# A minibinder for the helix and edge strand of a DUF1364 protein

A tyrosine stood at the heart of this site, near the end of a target helix and just before the chain turned into an exposed strand. The target was a DUF1364 family protein from Pseudomonadota, and the binder was a 74-residue miniprotein. All structures and binding changes described here were computed from predicted interfaces, and none was measured.

Target sequence: MIISKKLRESAGHPDARCMLNIAGVCPDHTESKTAGNMLCHVRLIGEVGGGQKPDDISACFGCGPCHRVFDSNGTTSVLSDEDWMFYALRGVTRTLRWWYEHGFLTIKGAA

Starting binder: QNVVEVDFDKDLKDEKTYIFYGALLIAIAVSKKPKTKKEAKKSIKELVDKYSKDPKKRDKLFEIAVISLDELMQ

A model of the two together, with the target as the first chain:
Amino acid sequence: MIISKKLRESAGHPDARCMLNIAGVCPDHTESKTAGNMLCHVRLIGEVGGGQKPDDISACFGCGPCHRVFDSNGTTSVLSDEDWMFYALRGVTRTLRWWYEHGFLTIKGAA
Amino acid sequence: QNVVEVDFDKDLKDEKTYIFYGALLIAIAVSKKPKTKKEAKKSIKELVDKYSKDPKKRDKLFEIAVISLDELMQ
């Protein structure tokens, strides 16, 4: 479930790019910008329970090709569990950094 | 523009959130352009101490963030 329209729309920002960058899947940087960079759900944290409030940041930017491979991996097993976790962790971290640097999120008490 | 606000004390209630908030700490630490992994870890520690008030949660969050940082910088 997408909680923040601004985070979802940020994937279309001129400076936003694919953060998954799966080896052998991700196109050249130019094509990744035109290949429909989008916000991809990452189910690291899982169900509605304890993860509800941070759901809007349980995601990462991914181009069409990377999103397809990443999102369908539970069925296709193109990536090993270990590789999937690496790309997920890296993608989430890169996207969080991008959001932080562009002012889309802050931490309570940071002022 | 709406800014998403994260609350480490309130949101660190279960195991699922520690990985996610560990990644956020890494993101903030790396945005400061540390020259070494040691500098990055120091920044993570400072951020944890600043934003998480429960000693046990701080230790676990720091541990997980460091593990994730090591995985990312292999």

The tyrosine, Y100, lay against binder I28. The binder's first helix followed the target helix past T93, L96 and R97, and its third helix met target L89 and R90. Near its N-terminus, a short binder strand paired with the target backbone at F104, T106 and K108. Every replacement below was in the binder and was made on the running best, initially the starting design.

## The N-terminal strand

V3H+K33H was expected to reduce affinity. Binder V3, in the loop before the strand, had rested on target L105 and T106, whereas histidine leaned toward F104 and T106 and left L105. At position 33, a lysine with no lasting contact became a histidine that only grazed target R97. Binder E5 also lost touch with T106. The cost could not be assigned to either histidine alone, and the variant was dropped.

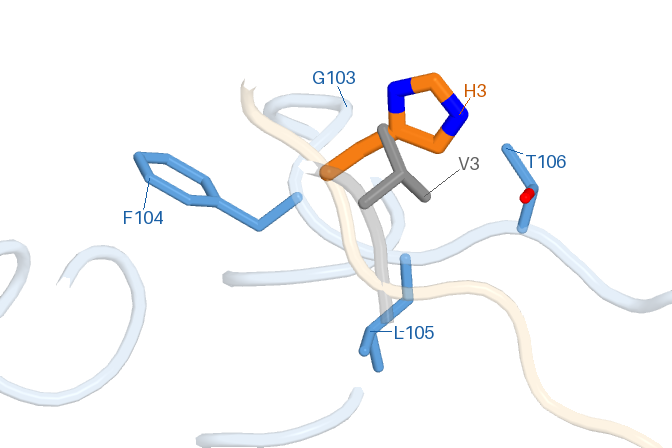
V3H beside target F104, L105 and T106, with the old side chain in gray, the new one in orange and target residues in blue. In every panel, a dashed line is a polar contact in that particular model; the text follows the consensus of the predictions, so the two can differ.

With V6I, the modelled interaction was essentially unchanged. This strand position kept its backbone hydrogen bonds to target T106 and K108, and the extra methyl group reached target I57 and L105. Meanwhile, binder F20 lost I57 and binder I28 lost I107, so the added packing may simply have been offset. Valine stayed.

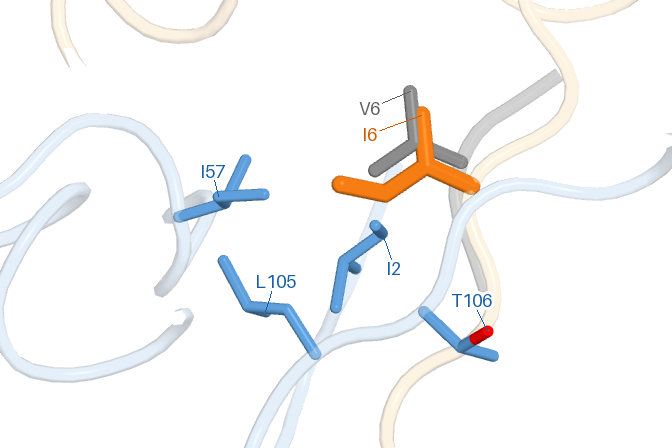
V6I with target I2, I57, L105 and T106.

## The third helix

E71Q was predicted to be harmless, though no help. Glutamate and glutamine both merely brushed target F86 and L89 from the binder's third helix. Removing the charge apparently mattered little at such a peripheral position, and the change was not kept.

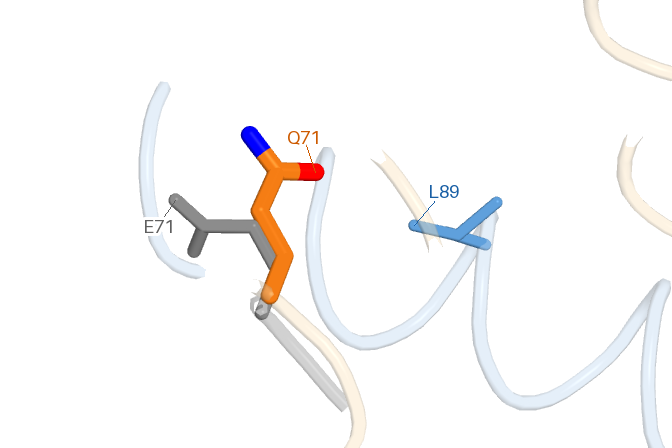
E71Q next to target L89.

One residue along, L72R was computed to be strongly unfavorable. Leucine had nestled against target L89, R90 and T93, but with arginine the complex could not be modelled reliably. A plausible reading was that the patch needed leucine's nonpolar bulk, and a positive charge beside R90 may have added to the problem. The starting design remained the running best.

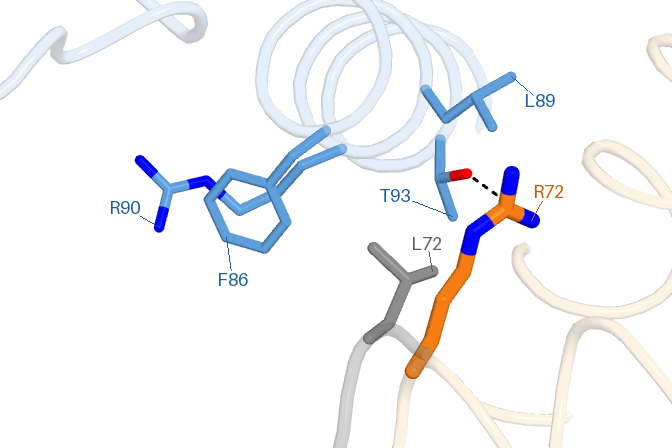
L72R among target F86, L89, R90 and T93.

K10R+L72A made the modelled interaction much weaker, again leaving no trustworthy binding arrangement. Binder K10 was a loop residue with no regular target contact, while alanine removed most of the side chain that had covered L89, R90 and T93. Lost leucine packing would fit both variants at position 72, although a contribution from K10R could not be excluded. Neither replacement was kept.

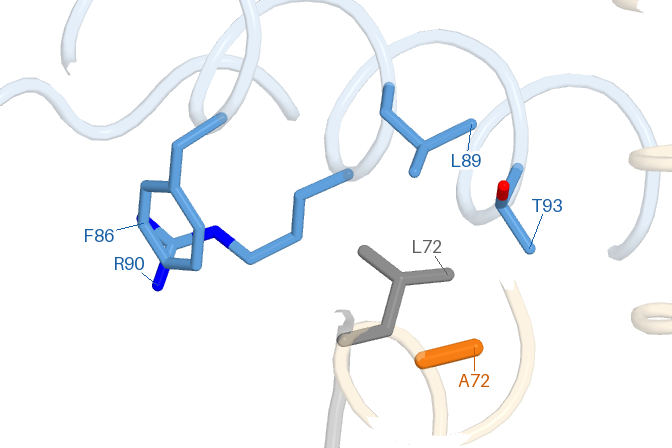
L72A with target F86, L89, R90 and T93.

## The strand and its flanking loops

D7F+F8N was expected to reduce affinity sharply. In the loop after the binder strand, D7 had formed a salt bridge with target K108, and F8 had lain against target I107. The replacements removed both the negative charge and the nonpolar ring facing I107. Either loss could have been responsible, and the predicted complex was too uncertain to show new contacts. The variant was discarded.

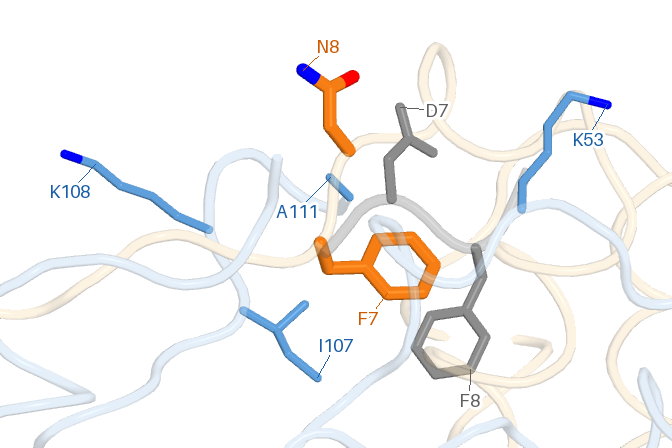
D7F+F8N near target I107 and K108.

E5M left predicted affinity about where it was. Methionine lay along target T106 and K108 just as glutamate had, suggesting that this strand position needed no negative charge despite the neighboring lysine. Binder F20 shifted from target I57 toward V42 and L44, and binder Y21 picked up I57, with no net benefit. Glutamate was retained.

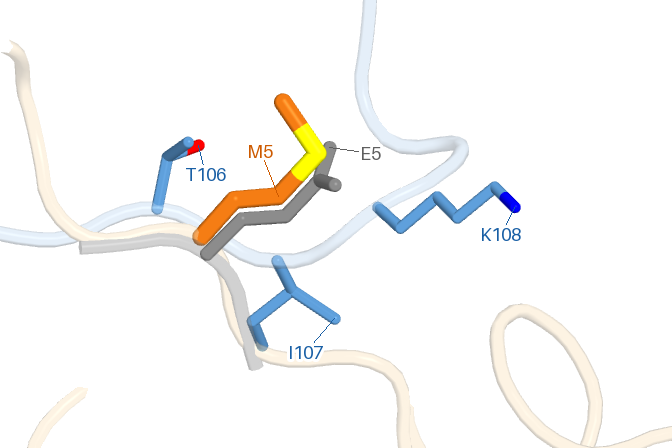
E5M alongside target T106, I107 and K108.

V4L was computed to be neutral as well. Leucine touched the same target residues as valine, L7 and L105, and preserved the backbone hydrogen bonds to F104 and T106. Binder V3 and E5 both slipped away from T106. The larger nonpolar side chain fitted but found no new partner, and it was not carried forward.

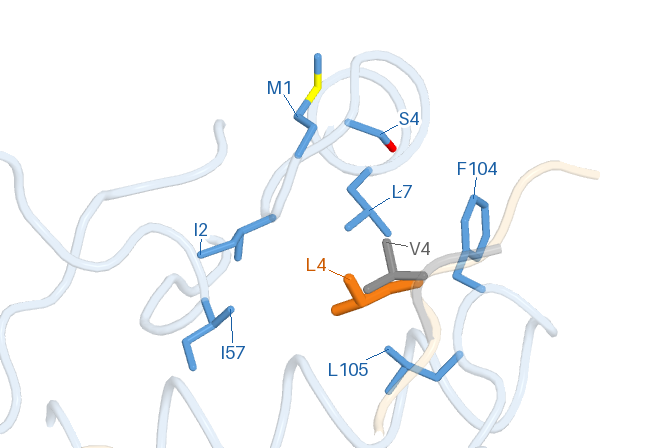
V4L with target I2, S4, L7, F104 and L105.

The pair F8Y+Y21R was predicted to be very harmful. Tyrosine added a hydroxyl to the ring that had contacted target I107, and arginine replaced a first-helix aromatic residue with no consistent target contact. No dependable complex emerged. The hydroxyl may have suited its nonpolar surroundings poorly, or Y21 may have supported the binder's own fold. Both variants that altered F8 contained a second replacement, so its importance remained an inference. The running best was unchanged.

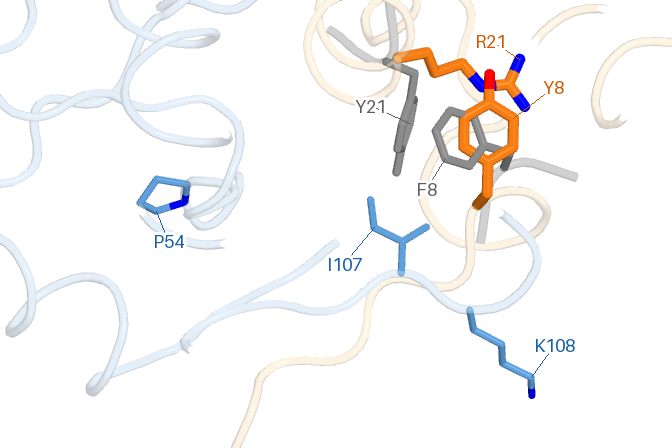
F8Y+Y21R near target P54, I107 and K108.

V3S made no appreciable difference to the modelled interaction. Valine's nonpolar contact with target T106 gave way to a hydrogen bond, and serine kept L105 while also touching F104. Position 3 thus appeared to tolerate a small polar residue. Binder E5 lost T106 here too, so that loss alone was unlikely to explain the V3H+K33H result. Valine was left in place.

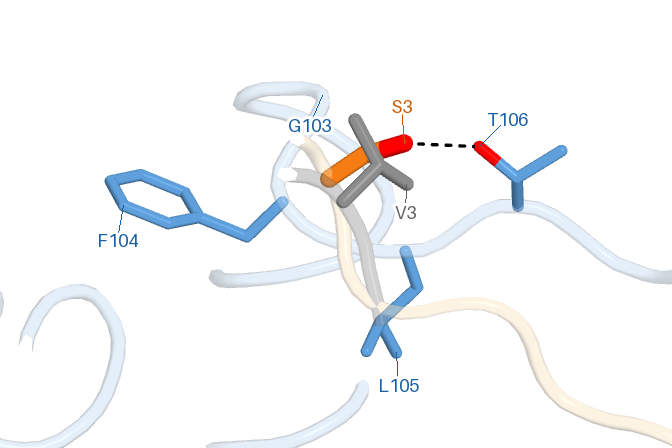
V3S beside target F104, L105 and T106.

## The first and second helices

V30L was expected to enhance affinity. Valine, late in the binder's first helix, had already touched target R97. Leucine kept that contact, and a backbone hydrogen bond to R97 appeared. Leucine generally suits helices better than valine and can lie along the nonpolar stem of an arginine, so it may have helped seat this end of the helix. This variant became the running best.

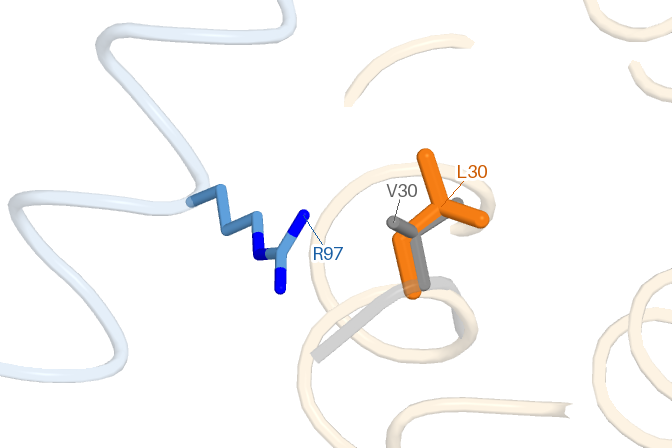
V30L against target R97.

A23R, in the middle of the same helix, was computed to be highly unfavorable. Alanine had sat against target T93, whereas arginine reached out to L44 and L89 and hydrogen-bonded to S58. Binder K16 gained a salt bridge with target D55, but F20 lost S58, I28 lost I107, and the bond from L30 to R97 disappeared. The long side chain probably disturbed a close fit between the helices, which the new polar contacts could not repay. Alanine stayed.

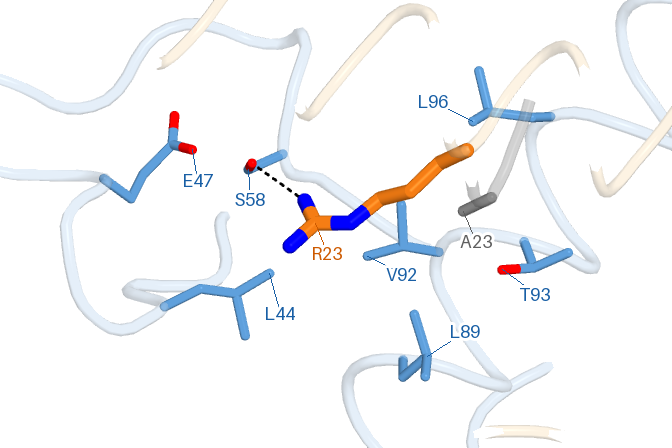
A23R among target L44, S58, L89 and T93.

After K16Y+L24Y, the modelled interaction got far weaker. At the start of the first helix, position 16 exchanged target I45 for E47. Binder L24 had rested on target L96, and its tyrosine replacement spread across L96, Y100, L105 and I107 and hydrogen-bonded to the T106 backbone. Binder F20 lost I57 and L96. The added contacts did not explain the decline. Crowding between the target helix and strand was one possibility, and losing the lysine's charge was another. Both replacements were dropped.

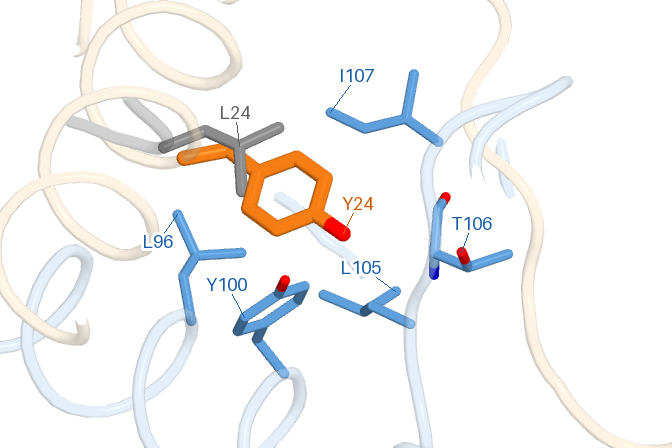
L24Y with target L96, Y100, L105, T106 and I107.

K50R+Y51L, in the second helix, was predicted to be severely harmful. Arginine only skimmed target G109 and A110, much as lysine had skimmed A110. Leucine reached the same partners as tyrosine, namely I107, G109 and A110, while binder F20 again lost I57 and L96. The contacts offered little explanation. A broad ring may have covered this flat stretch better, but Y51L was never tried alone, and the pair was set aside.

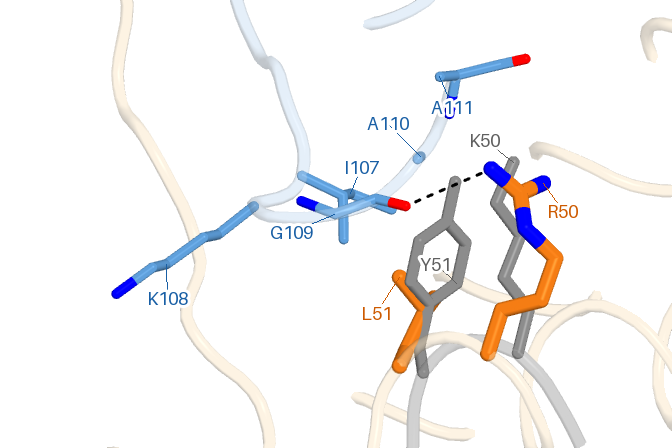
K50R+Y51L beside target I107, G109 and A110.

For I19H+I28L, the expected affinity hardly moved. Both positions were in the first helix. Histidine kept isoleucine's contact with target L44 and added I45, and L28 met Y100 and I107 just as I28 had. Contact with target L105 passed from binder V4 to V6. The patch beside Y100 seemed to accept either aliphatic shape, and the V30L design remained the running best.

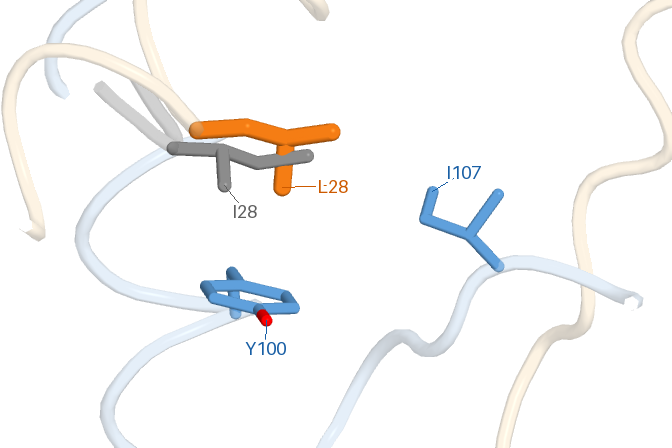
I28L against target Y100 and I107.

## The strand beside the target's N-terminus

V4T+T17S was computed to be favorable. Threonine kept valine's contacts with target L7 and L105 and its backbone pairing with F104 and T106, while adding a hydrogen bond to target S4. It gave up target I2, which binder V6 and D11 picked up. Position 17, in the first helix, had no persistent target contact before or after. A hydroxyl on a valine-sized side chain offered a likely explanation, since the purely nonpolar V4L had gained nothing, but T17S could have acted indirectly. Binder F20 lost I57 and L96 here as well, so those losses were not in themselves decisive. This variant became the running best.

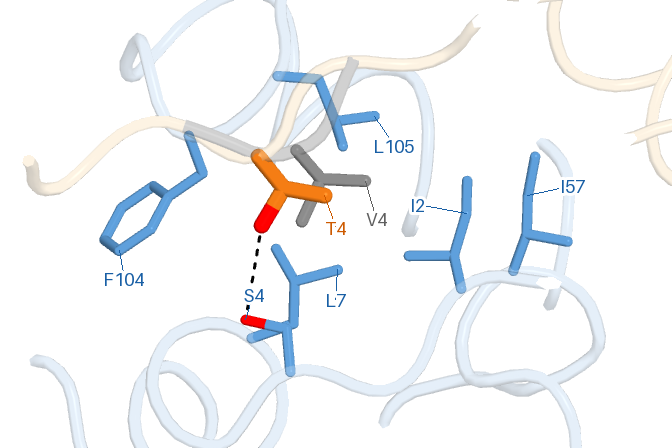
V4T with target I2, S4, L7, F104 and L105.

## What this target wants from a binder

The best design overall carried V4T+T17S+V30L. Its interface was modelled with confidence, and its predicted binding was much stronger than that of the starting design.

Final binder: QNVTEVDFDKDLKDEKSYIFYGALLIAIALSKKPKTKKEAKKSIKELVDKYSKDPKKRDKLFEIAVISLDELMQ

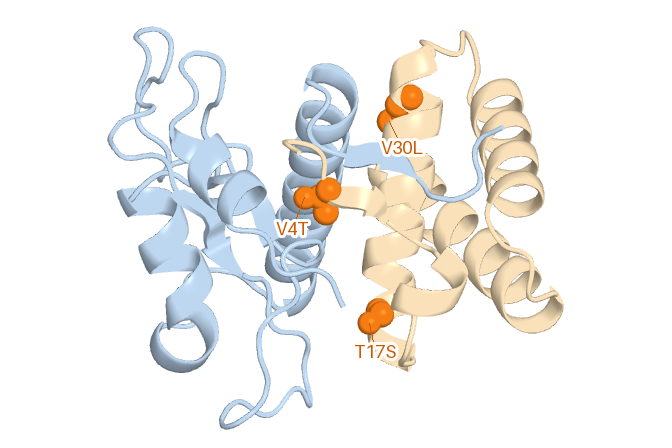
The whole final complex, with the target in pale blue, the binder in pale orange and the side chains that differ from the start as orange spheres.

The predictions favored a binder that paired a strand with target F104, T106 and K108 while laying nonpolar helical faces along the stretch from L89 to Y100. Single replacements gave the clearest guidance: leucine at binder position 72 against target L89, R90 and T93, a small residue at 23 against T93, and leucine at 30 against R97.

Paired replacements supported, less directly, threonine at binder position 4 near target S4, aspartate at 7 opposite K108, phenylalanine at 8 and tyrosine at 51 against I107, and leucine at 24 against L96. Binder F20 stayed in the interface with shifting nonpolar partners but was never replaced. Positions 3, 5, 6, 19, 28 and 71 each accepted an alternative with little predicted effect.

The models argued against arginine at the closely packed positions 23 and 72 and, more tentatively, against enlarging L24 or giving up the rings at 8 and 51. They favored modest changes that preserved the existing fit, and extra contacts from bulkier side chains were no guarantee of stronger predicted binding.